# Single edits to a minibinder against a molybdopterin synthase sulfur carrier

The site on the molybdopterin synthase sulfur carrier subunit from Halobacteria posed a mixed chemical problem. Nonpolar side chains on its strands and loops lay close to both acidic and basic residues, so a binder had to cover a greasy surface while accommodating charges of either sign.

Target sequence: MHVAFVTYATIRDSIGEKRLEREFESGTTVGAALTALADEYENLGPLLFDSDGDLRPNVNVLVDEENVRNGEGPATVLSDGATVSLAPGVAGGRR

Starting minibinder, 90 residues: PHELFREVFRREGPKAALKVAAEVYGLGGLFDRIEEIAAKLPEDKRRIVEDELNDAGRFFIAVMGQVPRPDELAKKLLDTVLREAERLAQ

The predicted pose of the binder on its target:
């Protein structure tokens, strides 16, 4: 199963790429995919996950142009050819 | 203003929607700067910037109703595209 990631802002800085592709087993959730990606990029984990390992609620995650908050959140199951778009929180202040 | 952005998105596409949003939020100069740089790029690099603006527009429309500061979201997306456009121009 092929998944594309599209990154913005400090997430792009942490990965160093605007777009990257990874392969996952069928049935992989977006939360599991992001955990695997954070294992590859040391500075990405703190941007995506809190100290308990849960996806930060203010991180903006889209799967195929739909915000995961409108559905199953991190439990959203990815399909082959899915695009996951990531931007950090938009709360005031610095990132 | 979100209804306007959705209508422009439907009629004219995601880049146009992001441009209107930028103008509403006082970020029109930032959008214009991106386009100014892109206009000076070779066609293949200009297409990269155009694709980035369309991707950013789709992201903005999908998220804007669900964040506390959609103006800050628009700024973050446009700043990301500006940095890419500047990099391509070097």
């Amino acid at each position: 199963m092929h998944v594309a990631f599209v990154t913005y802002a400090t997430i792009r800085d942490s990965i160093g790429e605007k777009r990257l592709e990874r392969e996952f087993e069928s049935g992989t959730t977006v939360g599991a995919a992001l955990t695997a990606l954070a294992d590859e990029y040391e500075n990405l984990g703190p941007l995506l996950f809190d100290s308990d390992g849960d996806l930060r609620p203010n991180v903006n995650v889209l799967v195929d142009e739909e915000n995961v908050r409108n559905g199953e959140g991190p439990a959203t199951v990815l399909s082959d050819g899915a695009t996951v778009s990531l931007a950090p929180g938009v709360a005031g202040g610095r990132r | 203003p979100h209804e306007l952005f959705r209508e422009v998105f439907r009629r004219e596409g995601p880049k146009a929607a992001l441009k209107v949003a930028a103008e509403v939020y006082g970020l029109g100069g930032l959008f214009d700067r991106i386009e100014e740089i892109a206009a000076k790029l070779p066609e293949d690099k200009r297409r990269i910037v155009e694709d980035e603006l369309n991707d950013a527009g789709r992201f903005f429309i999908a998220v804007m109703g669900q964040v506390p500061r959609p103006d800050e979201l628009a700024k973050k997306l446009l700043d990301t595209v500006l940095r890419e456009a500047e990099r391509l121009a070097q």

The binder met the target mainly through helices 4 and 5 and the loop between them. Each mutant added one edit to the best design so far and was compared with it. All structures and binding effects here came from computation, not experiment.

## Phenylalanine 59 to asparagine

Binder Phe59, on helix 4, lay against the target's strand residues Tyr8, Asn60, Leu62, Ser85, Leu86 and Ala87. The asparagine mutant ranked lower than the starting design and could not be placed reliably on the target. A small polar amide probably covered this broad patch poorly.

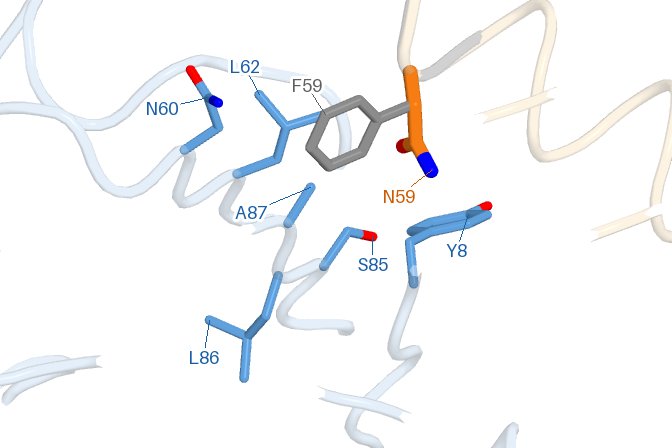
Phenylalanine 59 to asparagine, overlaid on the earlier pose, with the old side chain gray, the new one orange, and target Tyr8, Asn60, Leu62, Ser85, Leu86 and Ala87 blue. These views use one predicted model apiece and draw its polar contacts as dashes; the text counts only contacts that most of the models share.

## Phenylalanine 59 to isoleucine

Isoleucine replaced the same ring, which spanned the strands around target Tyr8 and Leu62. This mutant scored below the starting design, and its binding geometry was uncertain. Since polar and aliphatic replacements both fell short, the patch seemed to need the size and flat face of a ring.

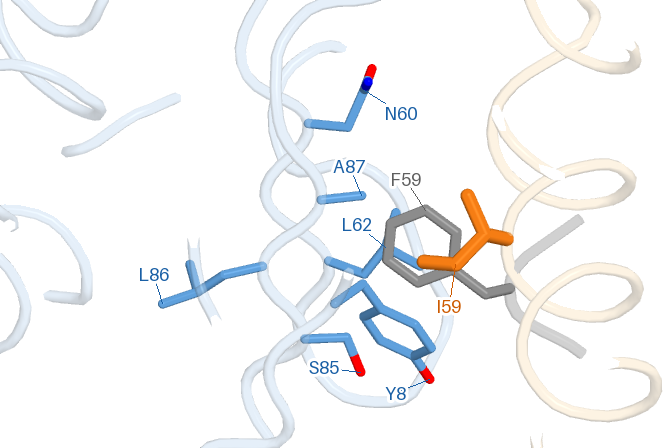
Phenylalanine 59 to isoleucine, among target Tyr8, Asn60, Leu62, Ser85, Leu86 and Ala87.

## Arginine 58 to tyrosine

On helix 4, binder Arg58 rested against target Glu65 and formed a salt bridge with it. With tyrosine there, the design ranked lower. No dependable complex emerged, but a neutral phenol could not have replaced the charge pairing, which was the likely cost.

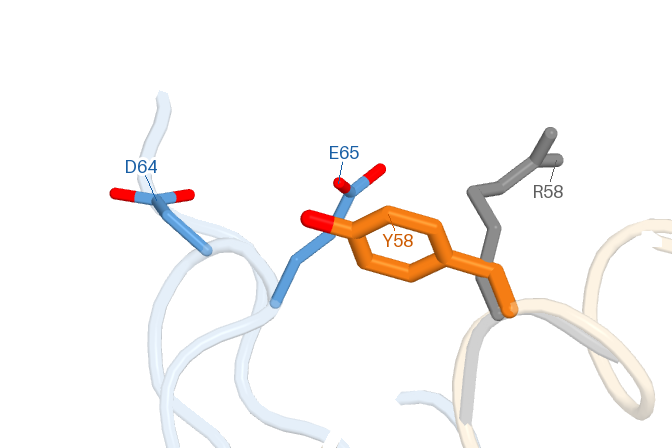
Arginine 58 to tyrosine, overlaid on the earlier pose, near target Asp64 and Glu65.

## Glutamate 52 to tyrosine

Binder Glu52, also on helix 4, formed a salt bridge with target Arg12. The tyrosine mutant scored below the starting design and had no well-defined position on the target. Aromatic rings can stack against arginine, but here the negative charge appeared to matter more.

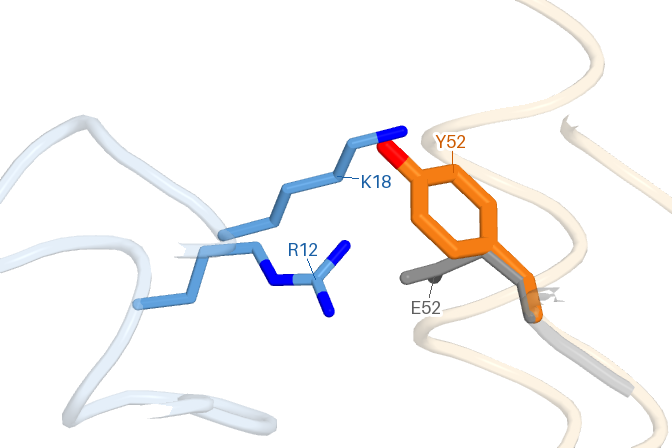
Glutamate 52 to tyrosine, overlaid on the earlier pose, near target Arg12 and Lys18.

## Arginine 58 to asparagine

This edit put a short, neutral amide in place of the binder arginine paired with target Glu65. The mutant ranked lower, and its contacts could not be assigned. Together with the tyrosine result, this suggested that hydrogen-bonding groups were no substitute for a long, positive side chain.

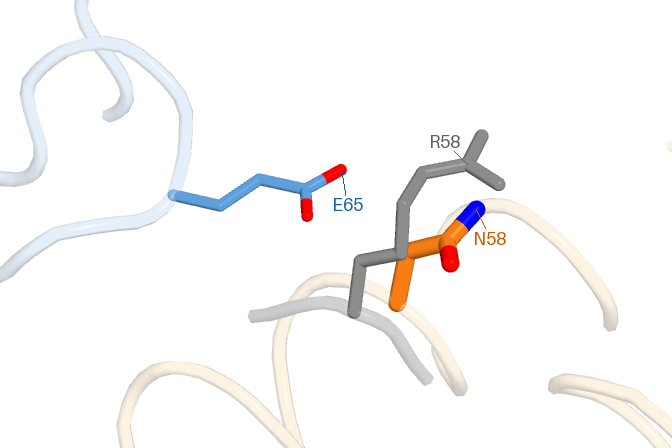
Arginine 58 to asparagine, beside target Glu65.

## Arginine 69 to aspartate

Binder Arg69, in the connecting loop, only grazed target Val90. Reversing its charge left the ranking about the same, and the edit was not kept. Aspartate was equally peripheral, while binder Glu72 replaced Leu73 against Val90. Charge probably mattered little at this edge of the interface.

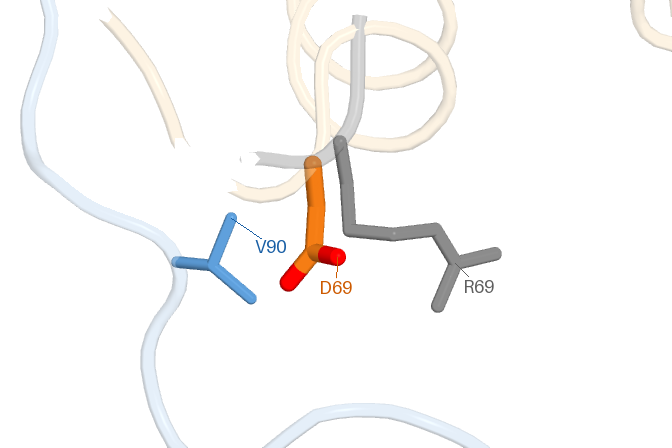
Arginine 69 to aspartate, near target Val90.

## Threonine 80 to valine

Binder Thr80, on helix 5, touched target Tyr8 and Arg12 and hydrogen-bonded to the backbone of Ala9. Valine scored below threonine and yielded no trustworthy model of the complex. The two side chains are nearly the same shape, which pointed to the lost hydroxyl and its hydrogen bond as the cause.

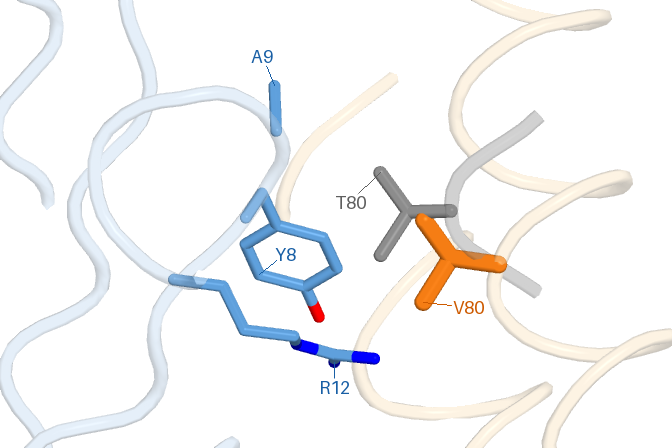
Threonine 80 to valine, with target Tyr8, Ala9 and Arg12.

## Glutamate 84 to tyrosine

One turn further along helix 5, binder Glu84 formed a salt bridge with target Lys18. The tyrosine mutant ranked lower, with its placement unresolved. The edit presumably deprived the lysine of an acidic partner and offered too little in return.

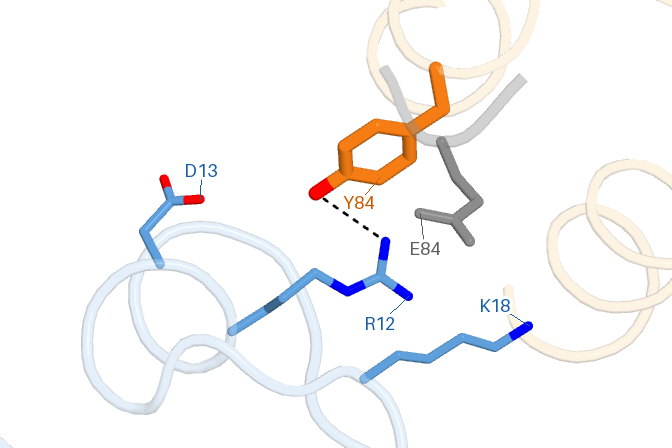
Glutamate 84 to tyrosine, near target Arg12, Asp13 and Lys18.

## Aspartate 55 to methionine

In the starting design, Asp55 on helix 4 made only slight contact with target Tyr8. The methionine mutant scored about level with that design and was not carried forward. Met55 brushed target Val6 and Tyr8, and binder Glu72 again replaced Leu73 against target Val90. The longer side chain apparently found little useful packing.

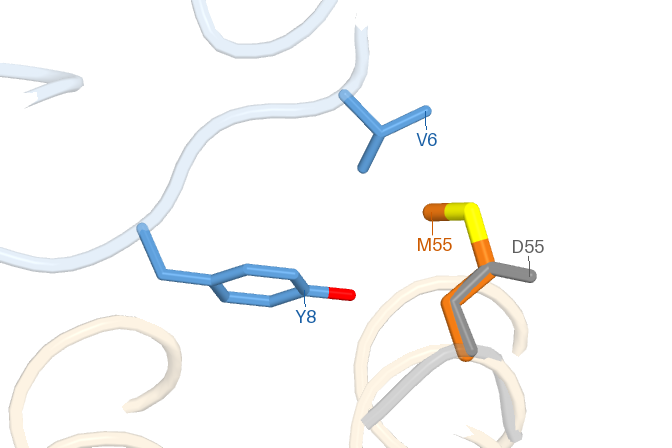
Aspartate 55 to methionine, near target Val6 and Tyr8.

## Leucine 73 to methionine

Binder Leu73, on helix 5, leaned on Val90 in a target loop. The methionine mutant ranked higher and became the best design so far. Met73 reached target Ala87 as well as Val90, and binder Glu72 also met Val90. That Glu72 contact had already appeared in mutants with unchanged rankings, so the reach of the flexible, unbranched methionine was the likelier explanation.

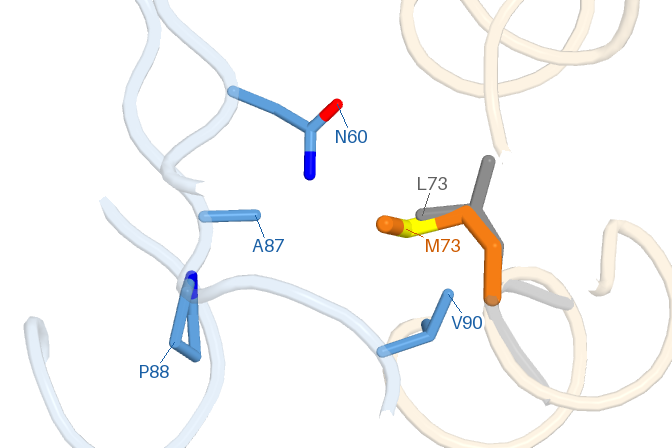
Leucine 73 to methionine, with target Asn60, Ala87, Pro88 and Val90.

## Aspartate 55 to serine

In the design carrying Met73, binder Asp55 made a backbone hydrogen bond to target Tyr8 and a salt bridge with Lys18. The serine mutant scored above that design and was kept. Ser55 retained the hydrogen bond, and binder Glu84 regained the bridge to Lys18 seen at the start. Removing the aspartate may have ended competition between two acids for one lysine. Methionine had removed the same charge without benefit, perhaps because of its bulk or because it was tried before Met73 was present.

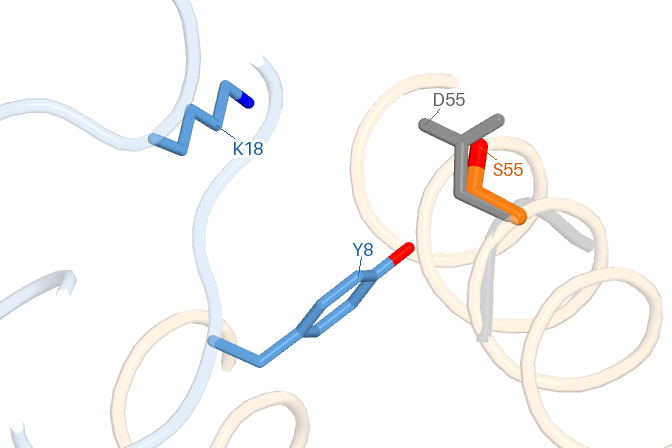
Aspartate 55 to serine, with target Tyr8 and Lys18.

## Alanine 56 to methionine

Binder Ala56, on helix 4, lay just within reach of target Tyr8. Methionine here ranked far lower than the best design so far, and no reliable bound arrangement was found. There was probably no room for a long side chain, as light contact need not mean that empty space lies nearby.

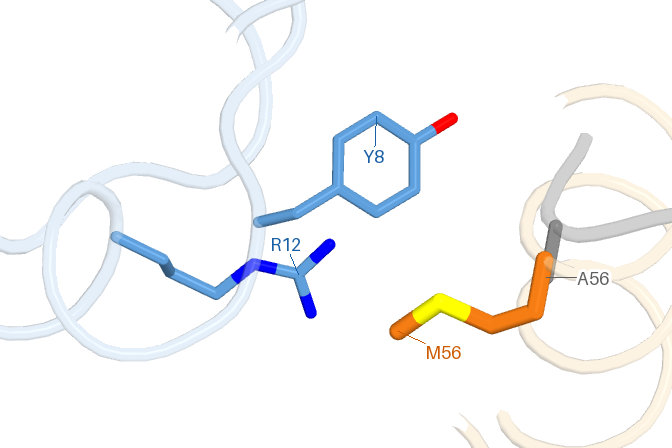
Alanine 56 to methionine, near target Tyr8 and Arg12.

## Threonine 80 to isoleucine

Isoleucine replaced the binder threonine that sat against target Tyr8 and Arg12 and hydrogen-bonded to the Ala9 backbone. The mutant scored far below the best design so far, leaving its interface undefined. Like valine, isoleucine lacked the hydroxyl and may have left a target backbone group unpaired, possibly with some crowding as well.

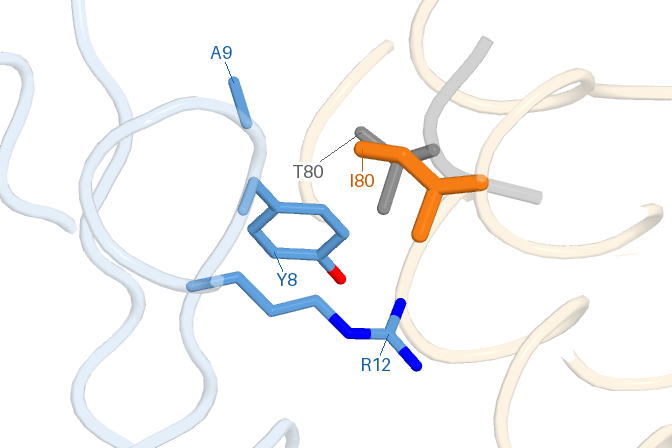
Threonine 80 to isoleucine, with target Tyr8, Ala9 and Arg12.

## Glutamate 52 to isoleucine

Binder Glu52 still paired with target Arg12 when it was exchanged for isoleucine. This mutant ranked far lower and gave no convincing complex. Neither an aromatic nor an aliphatic residue had matched the acid, consistent with a need for negative charge opposite the arginine.

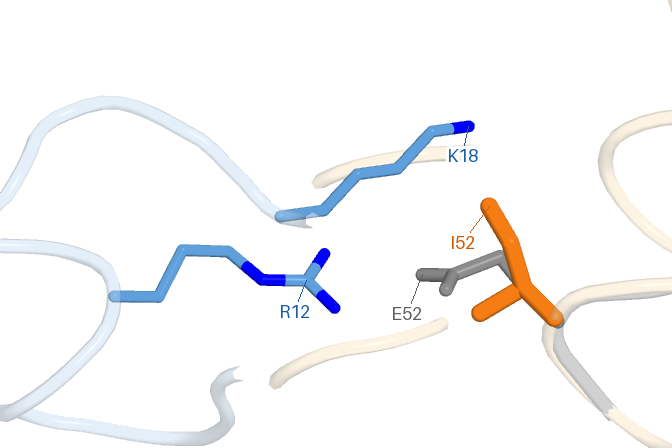
Glutamate 52 to isoleucine, overlaid on the earlier pose, near target Arg12 and Lys18.

## Lysine 76 to leucine

Binder Lys76, on helix 5, lay against target Val90 and had no salt bridge to the target. The leucine mutant scored far above the best design so far and took its place. Leu76 contacted target Ala9 and Pro88 instead of Val90. A compact hydrocarbon likely suited these nonpolar loop residues and avoided the cost of partly burying an unpaired charge.

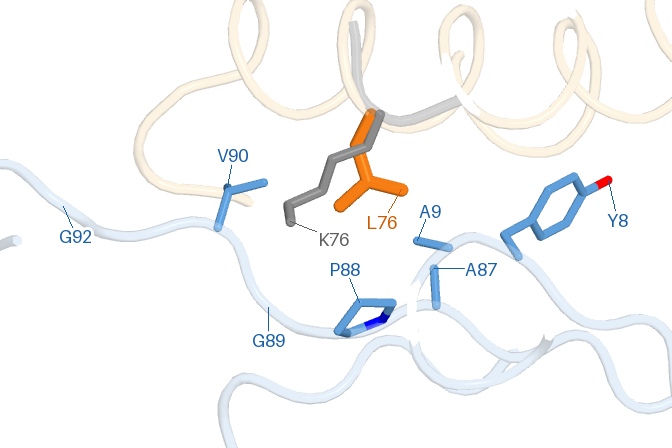
Lysine 76 to leucine, with target residues including Tyr8, Ala9, Pro88 and Val90.

## Serine 55 to alanine

Binder Ser55 made a backbone hydrogen bond to target Tyr8. With alanine the design ranked about the same, so serine stayed. Ala55 only skimmed Tyr8, and the hydrogen bond was no longer seen. The earlier gain at this position therefore seemed to reflect a small, uncharged residue more than the serine hydroxyl.

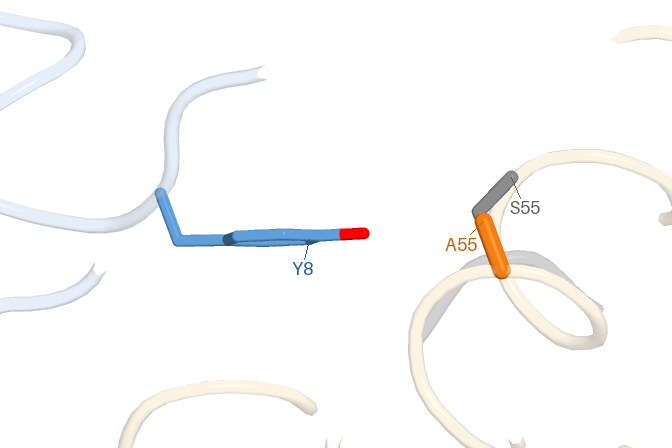
Serine 55 to alanine, beside target Tyr8.

## Aspartate 55 to serine, leucine 73 to methionine and lysine 76 to leucine

The best design overall combined these three edits. It ranked far higher than the starting design, and its interface was predicted with confidence.

Final sequence: PHELFREVFRREGPKAALKVAAEVYGLGGLFDRIEEIAAKLPEDKRRIVEDELNSAGRFFIAVMGQVPRPDEMAKLLLDTVLREAERLAQ

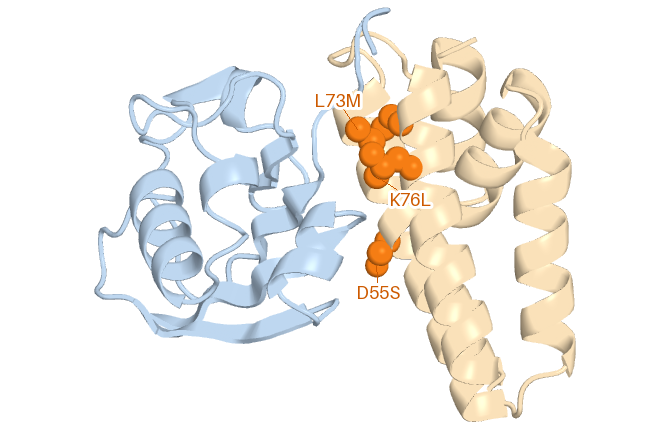
The final complex, with the target pale blue, the binder pale orange, and binder Ser55, Met73 and Leu76 as orange spheres.

## What the target wanted from a binder

The predictions favored a nonpolar center, with an aromatic ring at binder position 59 over the target's strands, leucine at 76 against target Ala9 and Pro88, and methionine at 73 against target Val90. The contact between Met73 and target Ala87 did not persist in the final model, so the reason for that preference remained uncertain.

Around this center, they favored matched polar partners: a threonine hydroxyl at binder position 80 for the target's Ala9 backbone, acids at 52 and 84 for target Arg12 and Lys18, and arginine at 58 for target Glu65. Small, neutral residues suited binder positions 55 and 56. The predictions argued against adding bulk at 56, leaving lysine at 76, giving up the ring at 59, or trading the paired charges and the Thr80 hydroxyl for side chains unable to make the same interactions.